# Mutational analysis of a nanobody designed against bacterial MmcQ

The target is the bacterial protein MmcQ: MDKTALFTWLDQRFSTKPEYLFKKHPEYAVFRHLKNKKWYALYMEVYPSVFNIDKQETWPILNVKLNPELIELLRLQPGYYPAYHMNKNYWLSIHLTAITLEELIPLIEESYYLTMEKRKK

The starting binder is a nanobody (VHH) of 123 residues: EVQLVESGGGLVQPGGSLRLSCAASVFSFSYYYMSWVRQAPGKGLEWIGVISTDGSTDYNPSLKSLVTISRDNSKNTLYLQMNSLRAEDTATYYCARLISFGGLLIYFTFGIWGQGTTVTVSS

In silico complex, binder last:
């Protein structure tokens, strides 16, 4: 999936713009809720060696927060890895070039809703 | 504010037909598998069927001849057509949002069920 298309989609869907908070990694982009300031996604470019994969090119990675049961299922599939830099029980690293837009969008939306506080009756 | 709102329930005579609707909001409807389930009074949930993002359907074999699931992605609406209704079809009918991945159908609900719409089949 193309980085520019993803960031455009996130802006159109959630009105969130990338925040570049990492001086040593200017390409890392945080996406957070405006109200509660919680992160719902983190874009990175990392060497796959962080996932014990021996490749020389960086991968575009999106970290999203998901239900732990869903994480356990997805981790068994190519393109999904234990979260880099985040709690592996609640976050998942997604290799953006390995999955389709149709697979990615529901996962991003789940992360957005999981990190949003909804008023209870 | 994600919502699924079922409608179209009511009282219908045996042998009759009914079309239920499920209006979806706040999520990108066309990217999700959708499902219908029902719950008769005093009983557990019964799966009716599922519709994929491209419109392909799969049904509970015991209900297949009685039901048709369809979707209109431009209106964010899921439909259930029921025909030849019987007293045992009396139930509350719910729509549910699912996720499909890698050819596996993963049922994933995040508090996203409607309040249901009640169908009563009675003389």
């Amino acid at each position: 999936m193309d980085k520019t298309a993803l960031f455009t989609w996130l802006d159109q869907r959630f009105s969130t713009k990338p925040e570049y908070l990492f001086k040593k990694h200017p390409e890392y982009a945080v996406f957070r809720h405006l109200k509660n300031k919680k992160w719902y996604a983190l874009y990175m470019e990392v060497y796959p060696s962080v996932f014990n994969i021996d490749k020389q090119e960086t991968w575009p990675i999106l970290n999203v927060k998901l239900n732990p049961e869903l994480i356990e299922l997805l981790r068994l599939q190519p393109g999904y890895y234990p979260a880099y830099h985040m709690n592996k029980n609640y976050w998942l690293s997604i290799h953006l070039t390995a999955i389709t837009l149709e697979e990615l969008i529901p996962l991003i939306e789940e992360s957005y809703y999981l990190t949003m506080e909804k008023r209870k009756k | 504010e994600v919502q699924l709102v079922e409608s179209g329930g009511g009282l219908v005579q045996p042998g009759g037909s009914l079309r239920l609707s499920c209006a979806a909001s706040v999520f990108s409807f066309s990217y999700y598998y959708m499902s219908w389930v029902r719950q008769a009074p005093g009983k557990g949930l019964e799966w009716i069927g599922v519709i994929s993002t491209d419109g392909s359907t799969d049904y509970n074999p015991s209900l297949k001849s009685l039901v048709t699931i369809s979707r209109d992605n431009s209106k964010n609406t899921l439909y259930l057509q029921m025909n030849s209704l019987r007293a045992e079809d009396t139930a509350t009918y719910y729509c549910a949002r699912l996720i499909s991945f890698g050819g596996l159908l993963i049922y994933f609900t995040f508090g996203i069920w409607g309040q249901g719409t009640t169908v009563t089949v009675s003389s």

Residues are numbered sequentially along each chain, not by an antibody scheme. All structures and binding effects described here are computed, and none has been measured.

The site is largely helical and centres on the target stretch from L101 to Y113, where the acidic E102, E103, E109 and E110 lie around the nonpolar I105 and P106. It is bordered by target R13 and by a helix and loop carrying target L70, L73, L74 and Q77.

In the starting complex, CDR1 of the binder lies along the acidic stretch. Its Y31 rests against target E102, I105 and P106, its Y32 covers target P106 and E109, and its S28 and Y32 both hydrogen bond to that glutamate. Binder V26 and framework V2 lean on target Y113. From CDR3, R97 forms a salt bridge with target E110, I99 meets target P106, and F101 reaches target L74 and Q77. This design is the initial running best.

## S28->R and G102->S

The mutant combining S28->R in CDR1 with G102->S in CDR3 scores below the starting design. Binder S28 originally hydrogen bonds to target E109 through both backbone and side chain, whereas G102 only grazes target E103. Arginine might seem a natural partner for glutamate, but it may be too long to replace a closely held hydroxyl. The mutant cannot be placed reliably on the target, however, and neither mutation can be blamed alone.

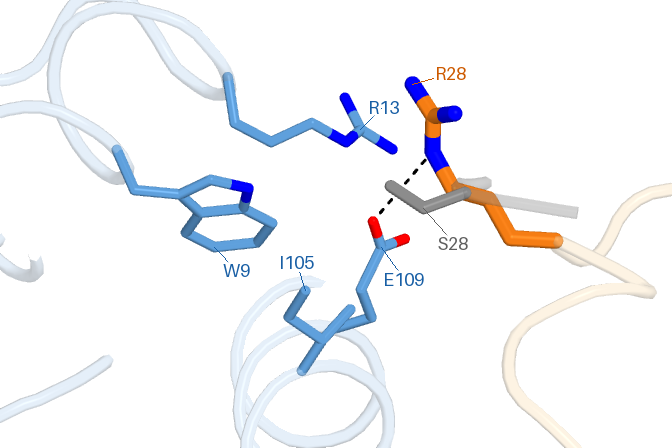
S28->R is shown with target W9, R13, I105 and E109, with the old side chain in gray, the new one in orange and target residues in blue. Throughout, dashed lines are the polar contacts of just the one model drawn; some don't hold up in repeat predictions, and the text doesn't count them.

## F27->E and Y32->V

Predicted binding is weaker when CDR1 carries F27->E and Y32->V. Binder F27 has only marginal contact with target R13, E109 and Y113, but Y32 offers a ring to target P106 and a hydrogen bond to target E109. Valine has neither ring nor hydroxyl, and the new glutamate brings negative charge toward an acidic surface. Either could matter, although the modelled arrangement is too uncertain to tell.

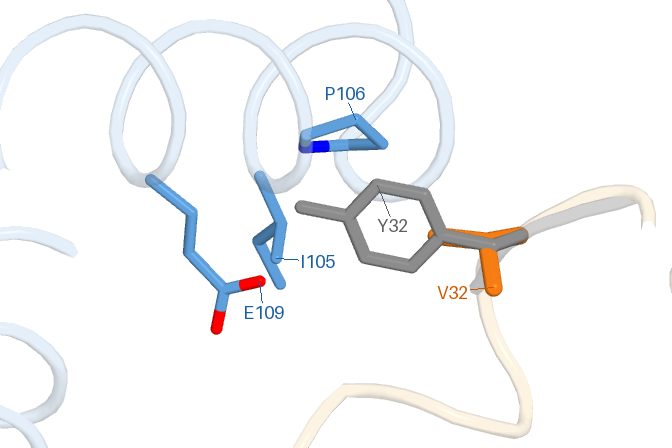
Y32->V is shown with target I105, P106 and E109, with the mutant laid onto the earlier design's pose.

## V26->Y

V26->Y in CDR1 leaves predicted binding about the same. The valine lies against target Y113, and its backbone hydrogen bonds to target R13 and Y113. Tyrosine keeps only a glancing contact with target R13, while a salt bridge appears between binder E1 and target R119 and may offset the loss. The starting design remains the running best.

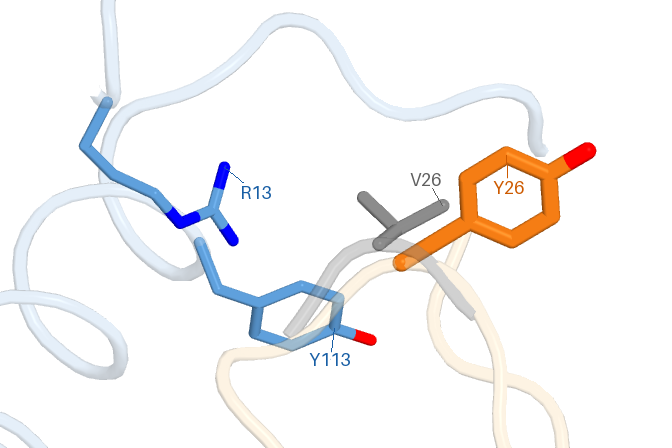
V26->Y is shown beside target R13 and Y113.

## Y31->M and F101->V

Together, Y31->M in CDR1 and F101->V in CDR3 are predicted to destabilize the complex. The pair removes aromatic rings from separate patches, one at target E102, I105 and P106 and the other at target L74 and Q77. Reduced packing is a plausible cause, but no dependable structure emerges to confirm it.

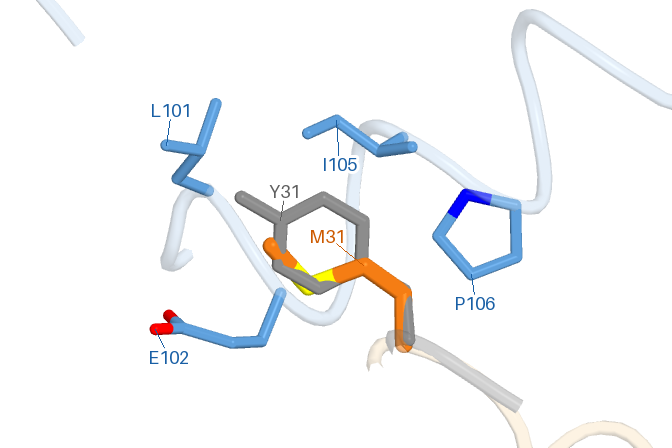
Y31->M is shown with target L101, E102, I105 and P106.

## F27->H and F108->H

A mutant with F27->H in CDR1 and F108->H in CDR3 scores below the running best. In the starting design, binder F27 is peripheral and F108 has no consistent partner on the target, so the old contacts explain little, and the new ones are uncertain. The more polar histidines may support the binder's loops less well.

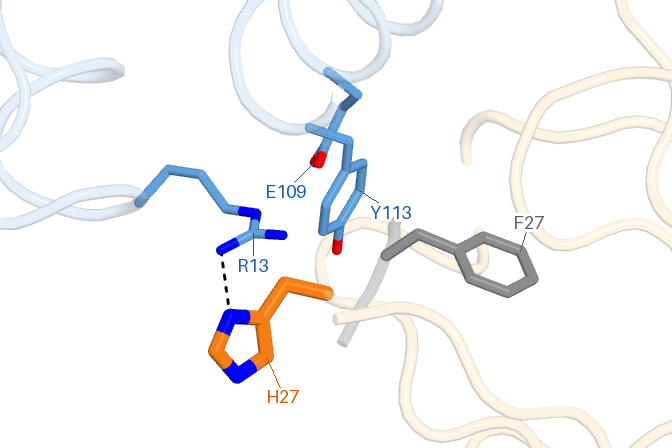
F27->H is shown near target R13, E109 and Y113.

## F27->L and F101->I

With F27->L and F101->I, predicted binding is stronger, and this mutant becomes the running best. Binder I101 retains the contacts with target L74 and Q77 and adds target Y80 and E103. Binder L27 just brushes target R13 and E109, while binder F110 now settles against target L70. The contacts suggest that a branched aliphatic side chain fits the patch around target L74 better than a flat ring, although neither mutation is tested alone.

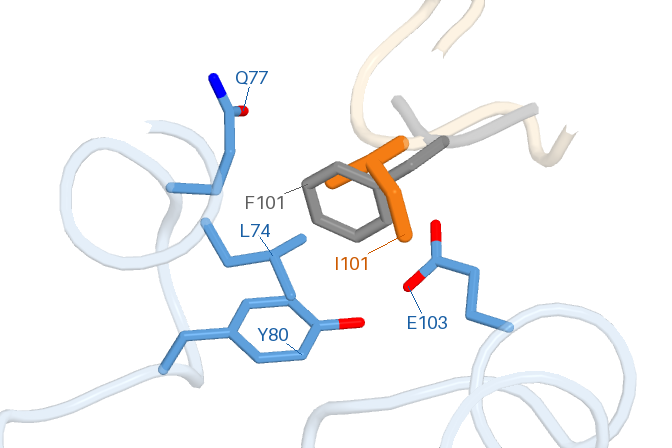
F101->I is shown among target L74, Q77, Y80 and E103.

## V26->G

The V26->G mutant scores level with the running best and is not carried forward. Glycine preserves the backbone hydrogen bonds to target R13 and Y113 but gives up the packing against the latter. Binder I106 and F110 also lose touch with target L73 and L70, respectively. Since both tyrosine and glycine are tolerated, the side chain at binder position 26 appears to matter little.

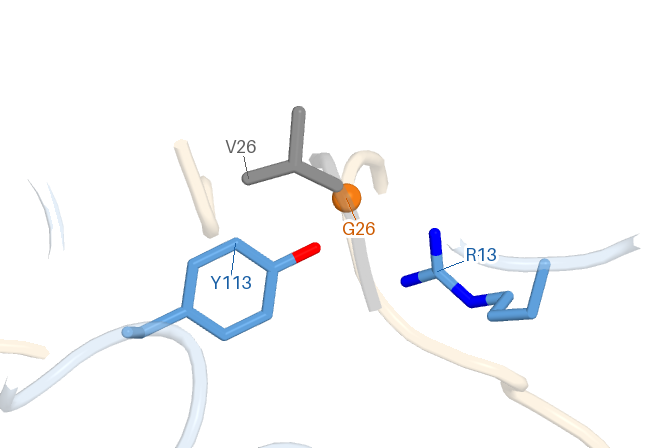
V26->G is shown beside target R13 and Y113.

## F108->L

F108->L in CDR3 is predicted to stabilize the complex and joins the running best. By this stage, binder F108 lies against target P106 and E110. Leucine keeps only the contact with target E110, while binder Y31 picks up packing against target E102. A smaller hydrophobic residue may let the neighbouring loops seat better, although the local contacts alone do not account for the gain.

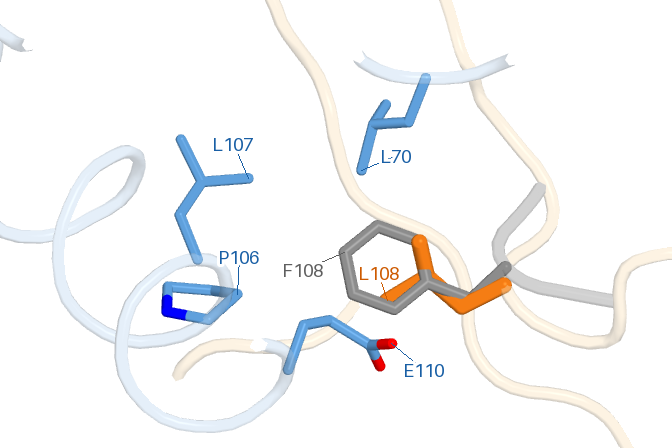
F108->L is shown with target L70, P106, L107 and E110.

## Y31->M

Made on its own, Y31->M weakens predicted binding. The tyrosine now spans target L101, E102, I105 and P106, whereas methionine reaches only E102 and I105. A new contact between binder L27 and target R13 does not make up the difference. This mutant isolates position 31 and suggests that a broad ring covers this helical surface better than a narrow, flexible chain.

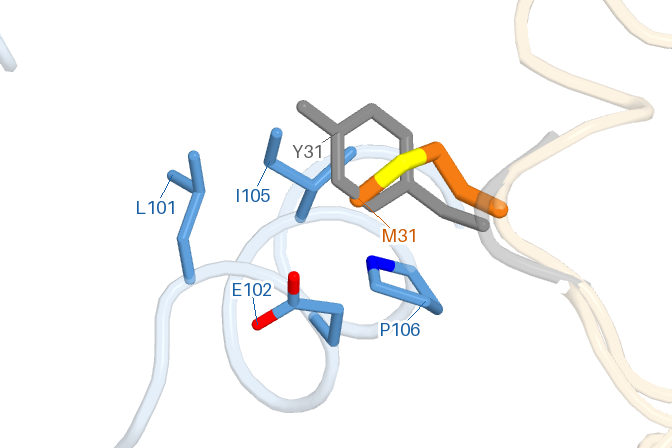
Y31->M is shown against target L101, E102, I105 and P106.

## S100->N

The CDR3 mutant S100->N scores above the running best and replaces it. Serine and asparagine alike make only slight contact with target E103, so the interface offers no clear explanation. An effect of the amide on the shape of the loop is possible but unconfirmed.

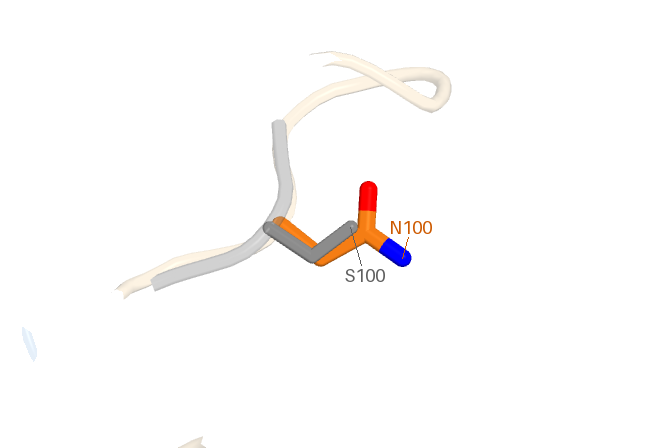
S100->N is shown with no target residue close enough to be drawn.

## Y33->F

Predicted binding is essentially unchanged by Y33->F in CDR1. The tyrosine skims target E102, and phenylalanine makes no lasting contact with the target. The hydroxyl therefore seems dispensable, but removing it brings no advantage and the running best keeps Y33.

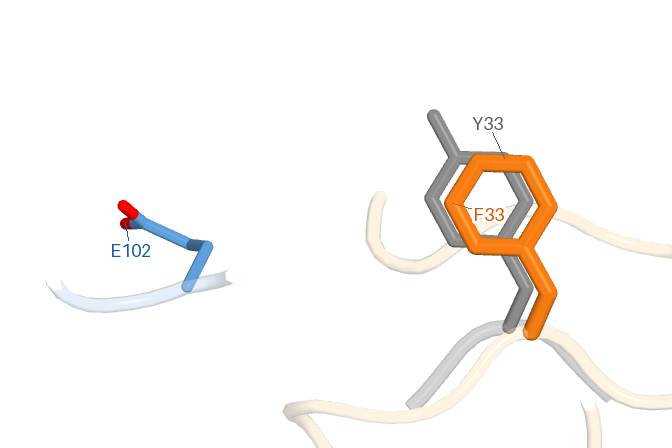
Y33->F is shown near target E102.

## S28->W

S28->W makes predicted binding far weaker. The serine hydrogen bonds to target E109 through its backbone and its hydroxyl, an arrangement that requires a close approach. Tryptophan lacks the hydroxyl and is probably too bulky for that distance. Crowding remains an inference, because the mutant has no well-defined position on the target.

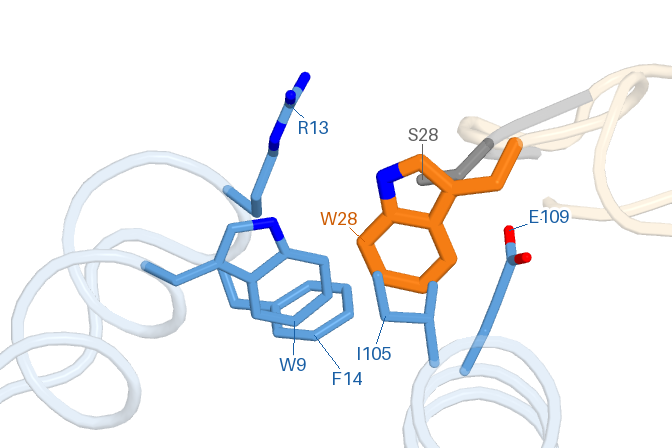
S28->W is shown with target W9, R13, F14, I105 and E109.

## Y31->R and T53->H

Combining Y31->R with T53->H in CDR2 gives a mutant that scores far below the running best. Of the patch covered by the tyrosine, arginine retains only target I105, and histidine loses the hydrogen bond that threonine makes to target E102. Binder V26 also lets go of target R13 and Y113. The share due to each mutation is unknown, but the arginine gains no salt bridge despite its acidic surroundings.

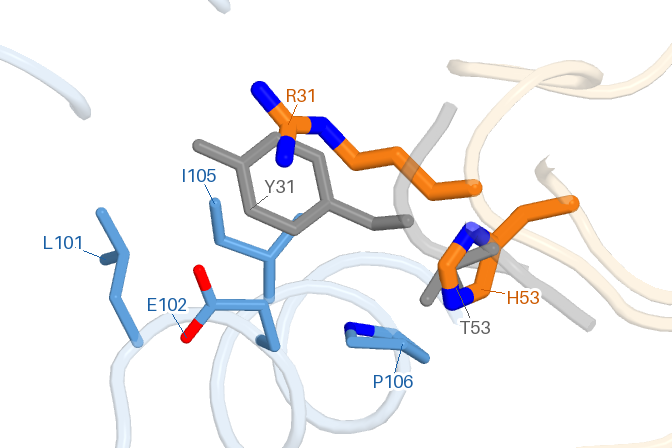
Y31->R and T53->H are shown with target L101, E102, I105 and P106.

## L27->F and S28->D

L27->F and S28->D together are predicted to destabilize the complex greatly. Binder position 27 stays at the margin of target R13 and E109 with either residue. Aspartate keeps the backbone hydrogen bond to target E109 but replaces the serine's side-chain bond with a nearby like charge. Binder V26 also loses its backbone bond to target Y113, and binder Y31 slips off target L101. Repulsion is a likely contributor, although the return to phenylalanine may add to the cost.

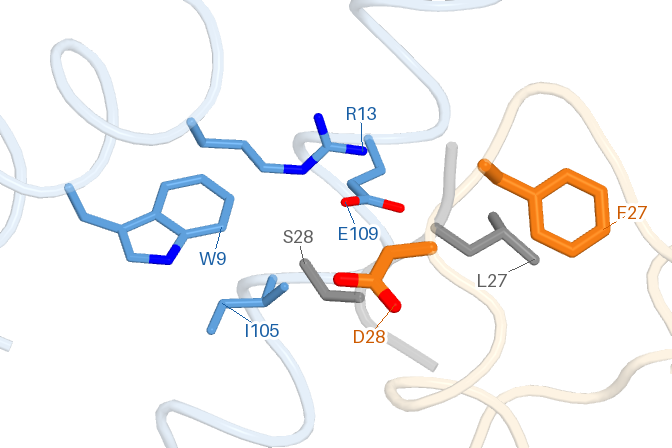
S28->D and L27->F are shown with target W9, R13, I105 and E109.

## Y31->P

The Y31->P mutant scores below the running best. Proline contacts target I105, P106 and E109 but leaves target L101 and E102. Binder Y32 gains packing and a hydrogen bond with target E110, yet binder S28 loses its bonds to target E109, as does the V26 backbone to target R13. The constrained proline backbone appears to rearrange CDR1, spreading the cost beyond the missing aromatic ring.

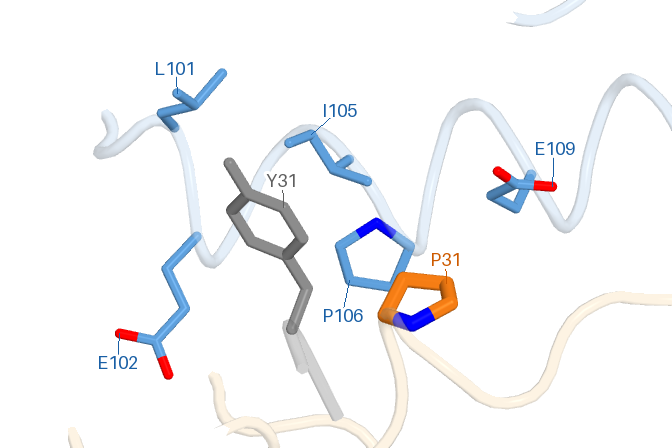
Y31->P is shown with target L101, E102, I105, P106 and E109.

## G102->K

G102->K in CDR3 strengthens predicted binding and is carried forward. Where glycine hardly reaches target E103, lysine forms a salt bridge with it, lies against target P78 and hydrogen bonds to the backbone of target A98. Its chemistry seems well matched to this edge of the site, with a long hydrocarbon stem for packing and a charged tip for the carboxylate and backbone carbonyl. The serine tried earlier alongside S28->R offers neither that reach nor that charge.

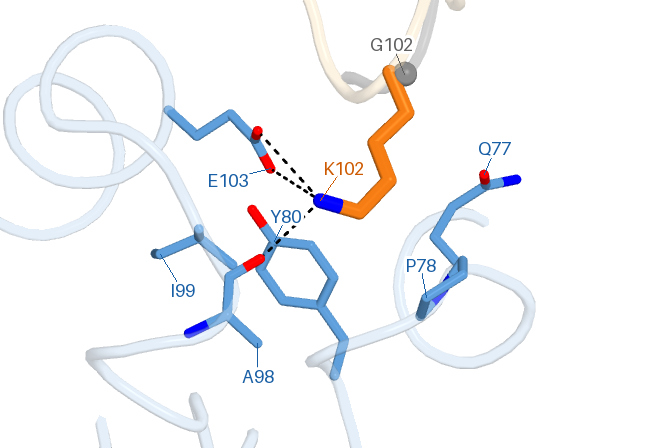
G102->K is shown with target Q77, P78, Y80, A98, I99 and E103.

## The design combining F27->L, S100->N, F101->I, G102->K and F108->L

The best design overall has this sequence: EVQLVESGGGLVQPGGSLRLSCAASVLSFSYYYMSWVRQAPGKGLEWIGVISTDGSTDYNPSLKSLVTISRDNSKNTLYLQMNSLRAEDTATYYCARLINIKGLLIYLTFGIWGQGTTVTVSS

It scores far above the starting design, and its interface is modelled with confidence.

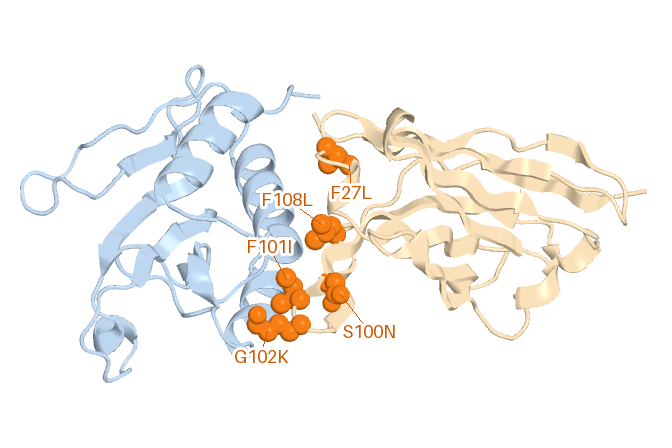
The whole final complex is shown with the target in pale blue, the binder in pale orange and the side chains that differ from the start as orange spheres.

The predictions favor a binder that holds the acidic helix through CDR1. This means a small hydrogen-bonding serine at position 28 for target E109, a broad tyrosine at 31 over target L101, E102, I105 and P106, and another tyrosine at 32 for target P106 and E109. Binder T53 and R97 add polar links to target E102 and E110, respectively. The evidence is firmest for binder S28 and Y31, since Y32 and T53 are changed only in pairs and R97 is never varied.

In CDR3, the predictions favor leucine over phenylalanine at 108, a lysine at 102 that reaches target E103, and asparagine at 100 for reasons the contacts leave open. Isoleucine at 101, favored together with leucine at 27, fits against target L74 and Y80, while binder I99, I106 and F110 cover the hydrophobic patch around target L70. Binder positions 26 and 33 tolerate the substitutions tried. The changes to avoid are bulk, and probably charge of either sign, at position 28, loss of the aromatic ring at 31 and, less certainly, polar residues at 27 and 108. Although the site is acidic, added positive charge is predicted to help only where the side chain fits and reaches a partner.